User: The target is a host attachment protein from Pseudomonadota, possibly just one domain of it: MYHGKPIWVLAANAGFAKLWTAASPSADLEEFKVFENPEARLHERDLTSDLPGRAFDSAGEGRHAMEQQVSPKKEIAIRFAQEIARYLIKNRDAMEKLYVAAGPEFLGLLRQSLNGNWDDDRLVEFSKDYTGLDGRALRSRLPDYL

The starting binder is an antibody Fv: VH: EVQLQESGPSLVKPSQTLSLTCSVTGDSSSIGLLSWIRKFPGNKLEYMGYIIAGGYAIYHPSLKSRISITRDTSKNQYYLQLNSVTTEDTATYYCASKLGDVWGAGTTVTVSS VL: DIVLTQSPATLSVTPGDSVSLSCRASQSVFSELHWYQQKSHESPRLLIKYASTSLSGIPSRFSGSGSGTDFTLSINSVETEDFGMYFCQQDFSNPITFGGGTKLEIK

Backbone model:
Amino acid sequence: MYHGKPIWVLAANAGFAKLWTAASPSADLEEFKVFENPEARLHERDLTSDLPGRAFDSAGEGRHAMEQQVSPKKEIAIRFAQEIARYLIKNRDAMEKLYVAAGPEFLGLLRQSLNGNWDDDRLVEFSKDYTGLDGRALRSRLPDYL
Amino acid sequence: EVQLQESGPSLVKPSQTLSLTCSVTGDSSSIGLLSWIRKFPGNKLEYMGYIIAGGYAIYHPSLKSRISITRDTSKNQYYLQLNSVTTEDTATYYCASKLGDVWGAGTTVTVSS
Amino acid sequence: DIVLTQSPATLSVTPGDSVSLSCRASQSVFSELHWYQQKSHESPRLLIKYASTSLSGIPSRFSGSGSGTDFTLSINSVETEDFGMYFCQQDFSNPITFGGGTKLEIK
Repeated sequence: MYHGKPIWVLAANAGFAKLWTAASPSADLEEFKVFENPEARLHERDLTSDLPGRAFDSAGEGRHAMEQQVSPKKEIAIRFAQEIARYLIKNRDAMEKLYVAAGPEFLGLLRQSLNGNWDDDRLVEFSKDYTGLDGRALRSRLPDYL
Repeated sequence: EVQLQESGPSLVKPSQTLSLTCSVTGDSSSIGLLSWIRKFPGNKLEYMGYIIAGGYAIYHPSLKSRISITRDTSKNQYYLQLNSVTTEDTATYYCASKLGDVWGAGTTVTVSS
Repeated sequence: DIVLTQSPATLSVTPGDSVSLSCRASQSVFSELHWYQQKSHESPRLLIKYASTSLSGIPSRFSGSGSGTDFTLSINSVETEDFGMYFCQQDFSNPITFGGGTKLEIK
């Protein structure tokens, strides 16, 4: 019988994230927490109010986004990464191990936001956006033994 | 398509243990994690705690010394135990999905001698 | 604990009025703030999640706004079925906490 803490799995992008837990290294995933970034949605709605393609794009849609130092879209993504990172840090003692899956750019923001608050031997990263997967599909992308 | 229902005693004496059951019917996989919440006289809500994978539970700190939340996955049931109750534990007790989109009907428990 | 302070405690209105209910958090909860309605003899019902996202089936007259520490639930043109208690809830930091509630009642 497994007696350790649950394993945590995060799948994230700039607009949406899910945290899952597994009871043991061989167990299935159960959804634990959802993060939504409503600022990313509001920004999208402003851009698509009169256009056909509902712009999805938490990326690149800034008709008013400027490329000076930090665009409004990137600033929104940074704040979202900070939210997720702070949640993970506050809950570190409840985890046996943490898996993080995000596309390269958002993974970089998460890594920056975790800076100095996480040791590498309990964190495994995947450079893939798995936010669209259900628990069974996500579990199949992870090692058989977590 | 999932339903939650609380059951247990409506009257408990001070110093005893309050024990409640939350039964899940329908698509039990759709509720995710389960929480216990109570509503005091005077319309104040308290989030008592919730249970995650492996049966590990996260409790309100003020209750941590006397609360236990557990589950039996083979029966699709979740349990609340609250030890050493006082009249201040009189409330309506709910089980709910942690996301808050599914709630039981609630069960009113009075703590009185 | 993150304390959520709701104001006003009671709001007396006539059907057709538009109202705003306030929830203030003692620390930033980012957008992890959710709104519930509870009518007499009913269980709480989730209306708005993540500050501004309406649940399916919630009338469009309900809307939420805010982030960080200051949040608002707006009801445009209150209907008779809207009277009851309204609670905000945060789930950013354990313990998960509720506000003290606002009672919406008929004037």

How does it sit?

Reply: Every structure and outcome here is a computed prediction, with no experimental check. Numbering runs sequentially along each chain; binder residues carry VH or VL, and the rest are the target's.

The Fv straddles a target strand and a neighbouring helix. On the strand, VH L33, VH Y50 and VH I52 surround F32, VL Y50 lies along V34 to E36, and VL E32 and VL D91 form salt bridges with K33. VL F30 and VL F92 rest on the helix around E83. This design is our first reference, the running best against which mutants are compared.

User: VL F30, in CDR-L1, packs against E83. Is binding lost with VL F30T?

Reply: Yes, predicted binding declines sharply, and the mutant has no reliable placement on the target. Threonine is probably too short to cover the helix surface as the ring does.

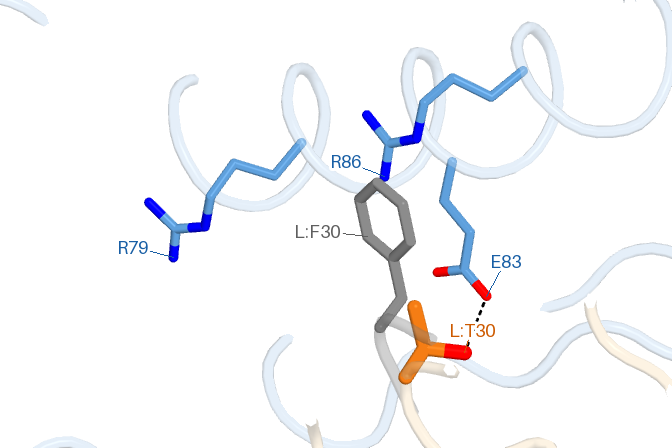
VL F30T beside target R79, E83 and R86, with the old side chain gray, the new one orange and target residues blue. The close-ups each come from a single predicted structure, whose polar contacts are dashed; the text follows the consensus of the predictions, so the two can differ.

User: VH K98 in CDR-H3 grazes F32 and K33. VL E32 pairs with K33 but also presses against E83, another acid. VL S93 in CDR-L3 just reaches K90. How would a mutant with VH K98G, VL E32S and VL S93D fare?

Reply: Likely better than the reference, so it takes over that role. VL S32 hydrogen-bonds to E83, VL D93 forms a salt bridge with K90, and VH G98 makes no lasting contact. Elsewhere, VH I52 gains packing on W8, and VL T53 a hydrogen bond to E36.

Trading repulsion for a hydrogen bond at E83 plausibly outweighs the lost bridge to K33, and an acid suits K90. Since the mutations come together, none can claim the gain alone.

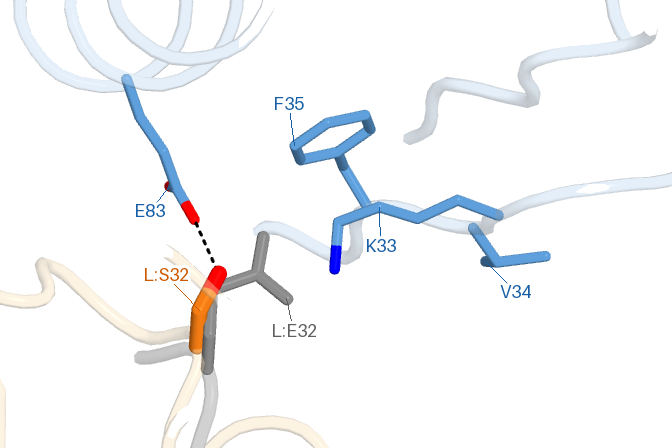
VL E32S with target K33, V34, F35 and E83.

User: VH L33 in CDR-H1 packs on F32, and VL S32 now bonds to E83. Does combining VH L33G and VL S32D improve affinity?

Reply: No, predicted affinity drops steeply, with no dependable pose. Glycine removes a hydrophobic partner of F32, while aspartate puts negative charge back beside E83. Either could be responsible.

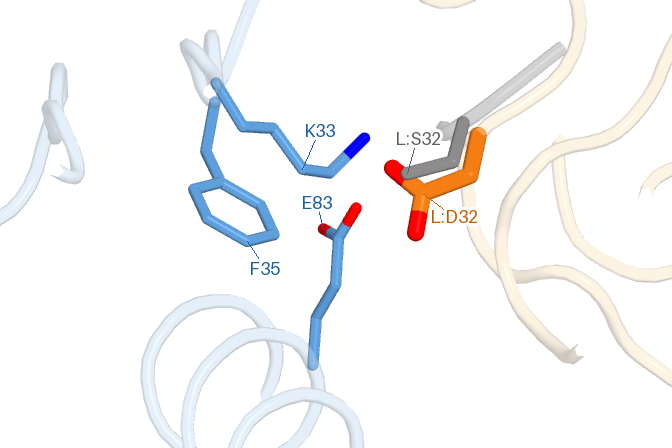
VL S32D overlaid on the reference pose, with target K33, F35 and E83.

User: VH A53 in CDR-H2 sits against T21, A22 and A23. Does the VH A53S mutant bind more tightly or more loosely?

Reply: Neither; it is predicted to bind about as well, and the reference stays. Serine keeps the packing and adds hydrogen bonds to T21 and E30. However, the salt bridge from framework VH R71 to E30 disappears, as does the contact of VL F30 with Q82. The gains and losses may simply cancel.

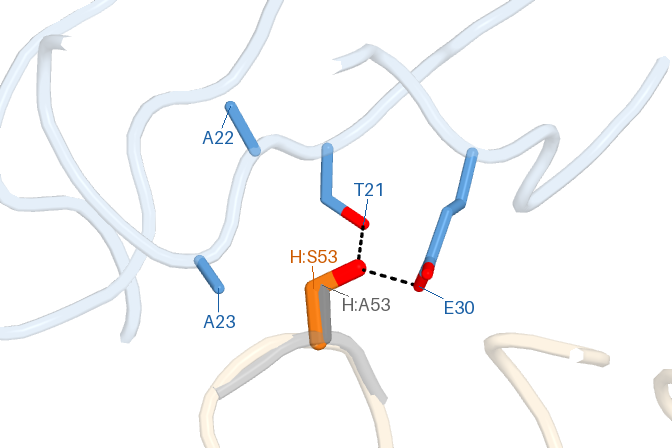
VH A53S with target T21, A22, A23 and E30.

User: In the reference, VH Y56 in CDR-H2 packs on P6 and A94, and VL F30 on Q82, E83 and R86. True or false: VH Y56F with VL F30L would favor binding.

Reply: False; the pair is predicted to disfavor it strongly, leaving no trustworthy pose. Both changes look conservative, but one removes a hydroxyl and the other replaces a flat ring with a smaller, branched group. Their effects can't be separated here.

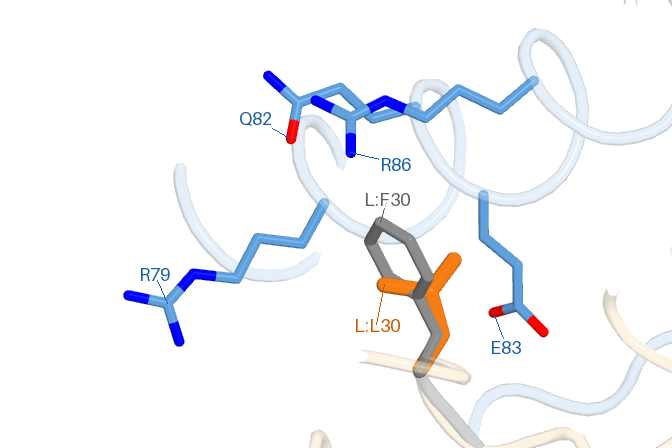
VL F30L overlaid on the reference pose, with target R79, Q82, E83 and R86.

User: Is complex formation favored or disfavored by VL F30Q alone, replacing that same ring on Q82, E83 and R86?

Reply: Heavily disfavored in the prediction, which finds no settled complex. Glutamine might seem a match for such polar neighbours, but their side chains have hydrocarbon stems, and a broad ring probably covers those better than a flexible amide does.

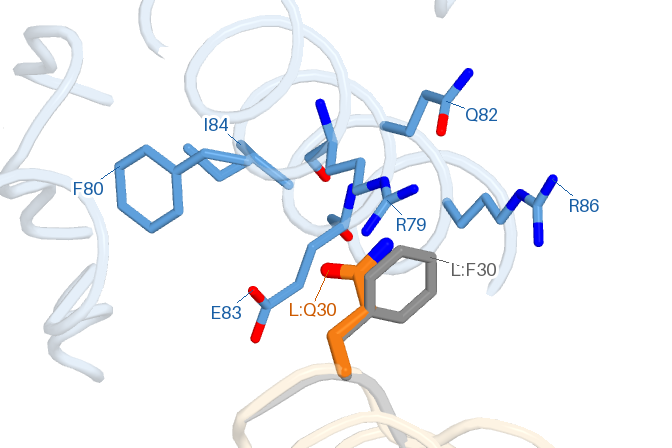
VL F30Q overlaid on the reference pose, with target R79, F80, Q82, E83, I84 and R86.

User: Is binding lost with VL F30T in the current reference, where the phenylalanine touches those three helix residues?

Reply: Yes, predicted binding again falls a long way, without a credible pose. The new bonds to E83 and K90 apparently cannot make up for the missing ring.

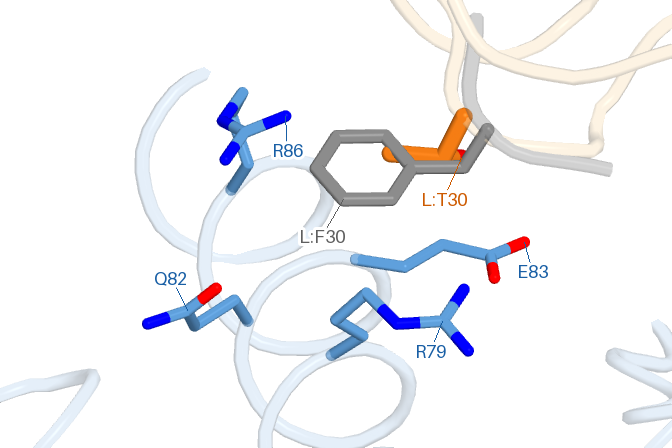
VL F30T with target R79, Q82, E83 and R86.

User: VH G32 in CDR-H1 brushes E30. VL Y50 in CDR-L2 packs on V34, F35 and E36 and hydrogen-bonds to the V34 backbone. How would VH G32H and VL Y50F fare together with VL F30L on the helix?

Reply: Likely far worse than the reference, with no convincing placement. Phenylalanine lacks the hydroxyl that can bond to the strand's backbone, and histidine adds bulk where there was no side chain. VL F30L also appears in an earlier weak mutant, so the blame remains open.

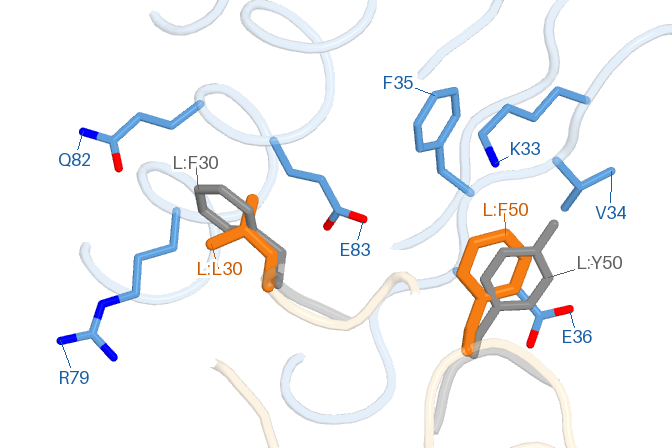
VL Y50F and VL F30L overlaid on the reference pose, with target K33 to E36, R79, Q82 and E83.

User: Does VH Y56K alone, replacing the tyrosine on P6 and A94, improve affinity?

Reply: No, predicted affinity drops greatly, and no firm pose emerges. Proline and alanine offer a nonpolar surface that probably suits an aromatic face better than a charged, flexible chain.

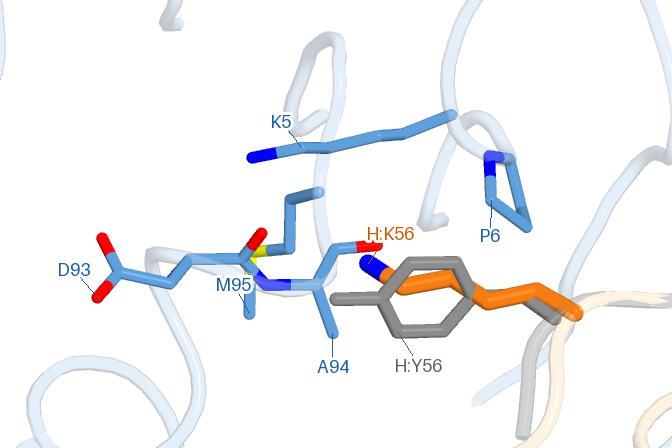
VH Y56K overlaid on the reference pose, with target K5, P6, D93, A94 and M95.

User: VH L33 packs on F32, VL D93 forms its salt bridge with K90, and VL N94 hydrogen-bonds to N91. With VH L33G, VL D93S and VL N94Q, is binding tighter or looser?

Reply: Much looser, by prediction. VH G33 leaves F32 and only skims E31. VL S93 still packs on K90, but with a hydrogen bond in place of the salt bridge, and VL Q94 hardly reaches N91. Three contacts weaken at once, and the cost may be shared among them.

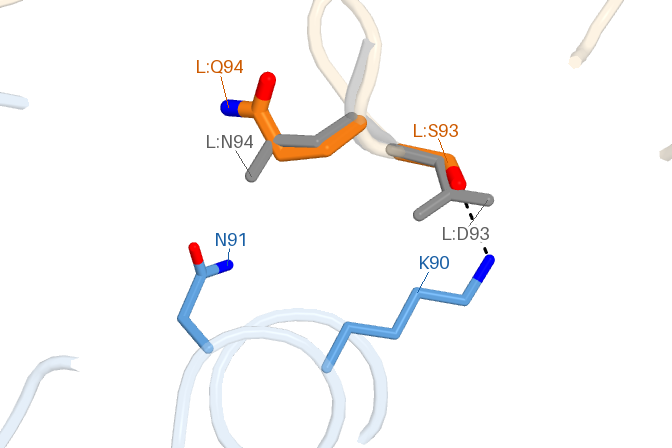
VL D93S and VL N94Q with target K90 and N91.

User: VH A53 lies on T21 to A23, VH Y56 on P6 and A94, and VL S52 in CDR-L2 grazes P38. True or false: VH A53S, VH Y56Q and VL S52R would favor binding.

Reply: False; they are expected to disfavor it severely, and the pose is uncertain. VH A53S is neutral alone, so suspicion falls on the other two. Losing the tyrosine fits the VH Y56K result, though a bulky arginine near P38 could also hurt.

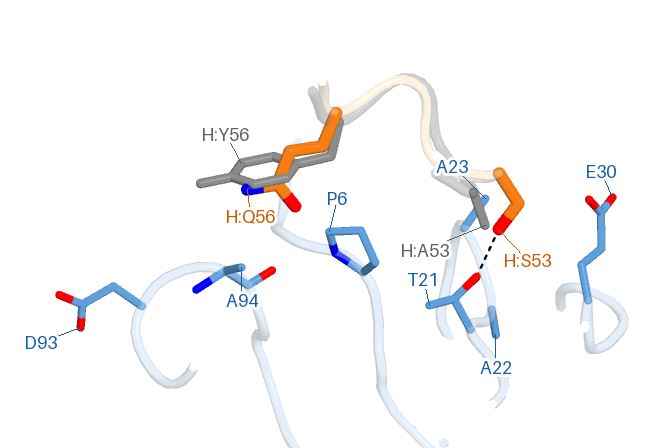
VH A53S and VH Y56Q with target P6, T21 to A23, E30, D93 and A94.

User: VL F30 and VL F92 both pack on E83 and R86, and the former also on Q82. Is complex formation favored or disfavored by VL F30N with VL F92Y?

Reply: Strongly disfavored, as modelled, with no reliable pose. A small polar replacement for VL F30 could account for that, given the threonine and glutamine results. That leaves the effect of VL F92Y unknown.

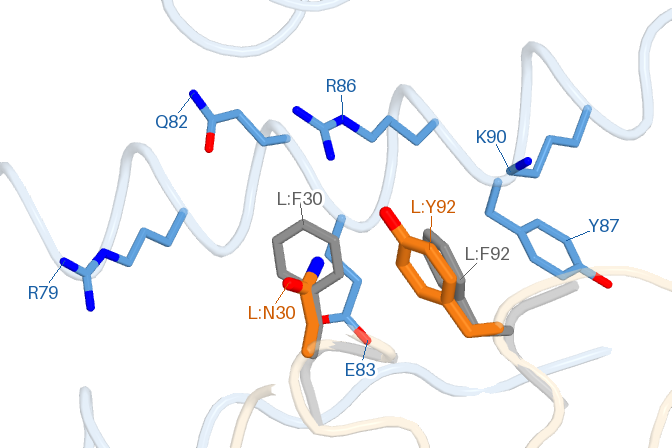
VL F30N and VL F92Y overlaid on the reference pose, with target R79, Q82, E83, R86, Y87 and K90.

User: VH G32 is just touching E30, VL F30 is on the helix, and VL Y50 is bonded to the V34 backbone. Is binding lost with VH G32K, VL F30I and VL Y50S?

Reply: Yes, predicted binding declines drastically, and the Fv finds no clear position. Removing rings from both the helix and the strand probably costs too much packing, although the lysine's part cannot be judged.

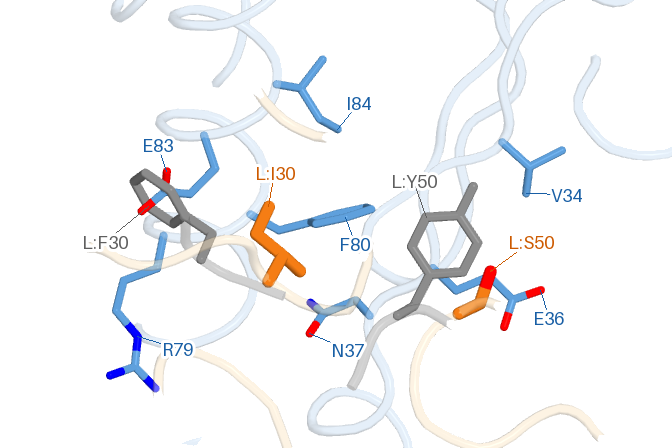
VL F30I and VL Y50S with target V34, E36, N37, R79, F80, E83 and I84.

User: Neither VH I31 in CDR-H1 nor VH A57 in CDR-H2 touches the target consistently. How would VH I31K with VH A57T fare?

Reply: Likely better than the reference, and both mutations carry forward. VH K31 comes just within reach of E30, VH T57 makes no regular contact, and VH I52 loses its packing on W8. Lysine may enjoy some attraction to the acidic E30, but the contacts don't really explain the gain.

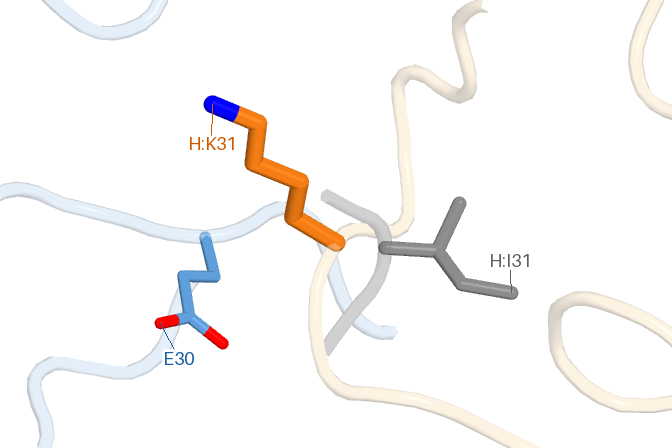
VH I31K with target E30.

User: In this reference, VL F92 in CDR-L3 packs on E83, R86 and K90. Does VL F92L improve affinity?

Reply: Yes, predicted affinity improves, making this the new reference. Leucine packs on E83, R86 and Y87. Nearby, VL Q27 and the backbone of VL S28 gain hydrogen bonds to R86, and VL F30 gains contact with R79. The smaller hydrophobic side chain may let CDR-L1 settle closer to the helix.

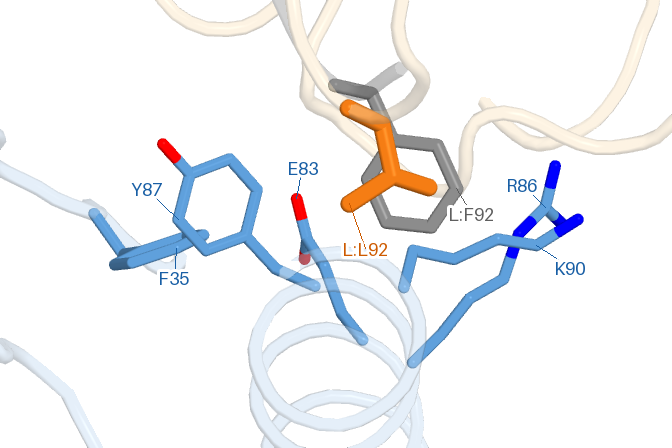
VL F92L with target F35, E83, R86, Y87 and K90.

User: Which design is best overall?

Reply: That last mutant, which carries VH I31K, VH A57T, VH K98G, VL E32S, VL F92L and VL S93D. It is predicted to bind far better than the start, with a confidently modelled interface.

Its sequence is: VH: EVQLQESGPSLVKPSQTLSLTCSVTGDSSSKGLLSWIRKFPGNKLEYMGYIIAGGYTIYHPSLKSRISITRDTSKNQYYLQLNSVTTEDTATYYCASGLGDVWGAGTTVTVSS VL: DIVLTQSPATLSVTPGDSVSLSCRASQSVFSSLHWYQQKSHESPRLLIKYASTSLSGIPSRFSGSGSGTDFTLSINSVETEDFGMYFCQQDLDNPITFGGGTKLEIK

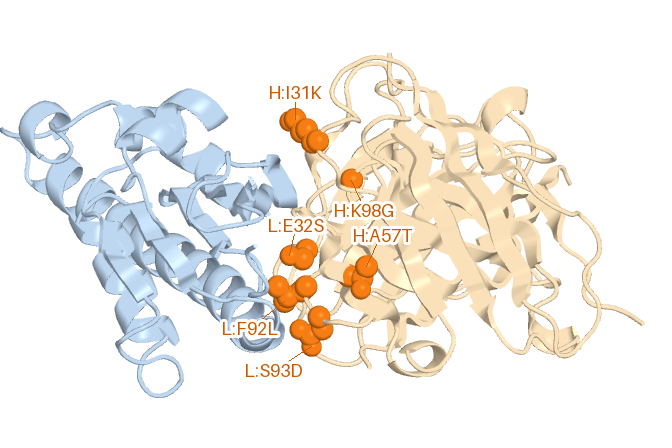
The whole final complex, with the target pale blue, the binder pale orange and side chains that differ from the start as orange spheres.

User: What does this target want from a binder?

Reply: On the helix, the predictions favor phenylalanine at VL 30, against R79, Q82 and E83, and leucine over phenylalanine at VL 92. Polar partners complete that patch: VL S32 for E83, VL Q27 and the VL S28 backbone for R86, VL D93 for R86 and K90, and VL N94 for N91.

Along the strand, the favored design surrounds F32 with the hydrophobic side chains of VH L33, VH Y50, VH I52 and VH L99. It meets K33 with the acid VL D91, and the V34 backbone with VL Y50. Further out, tyrosine at VH 56 covers P6 and A94, while VH 53 accepts alanine or serine.

The clearest things to avoid, by prediction, are small or polar replacements for VL F30 and lysine at VH 56. An acid at VL 32, glycine at VH 33 and replacements for VL Y50 also look unfavorable, though that evidence comes only from combined mutations.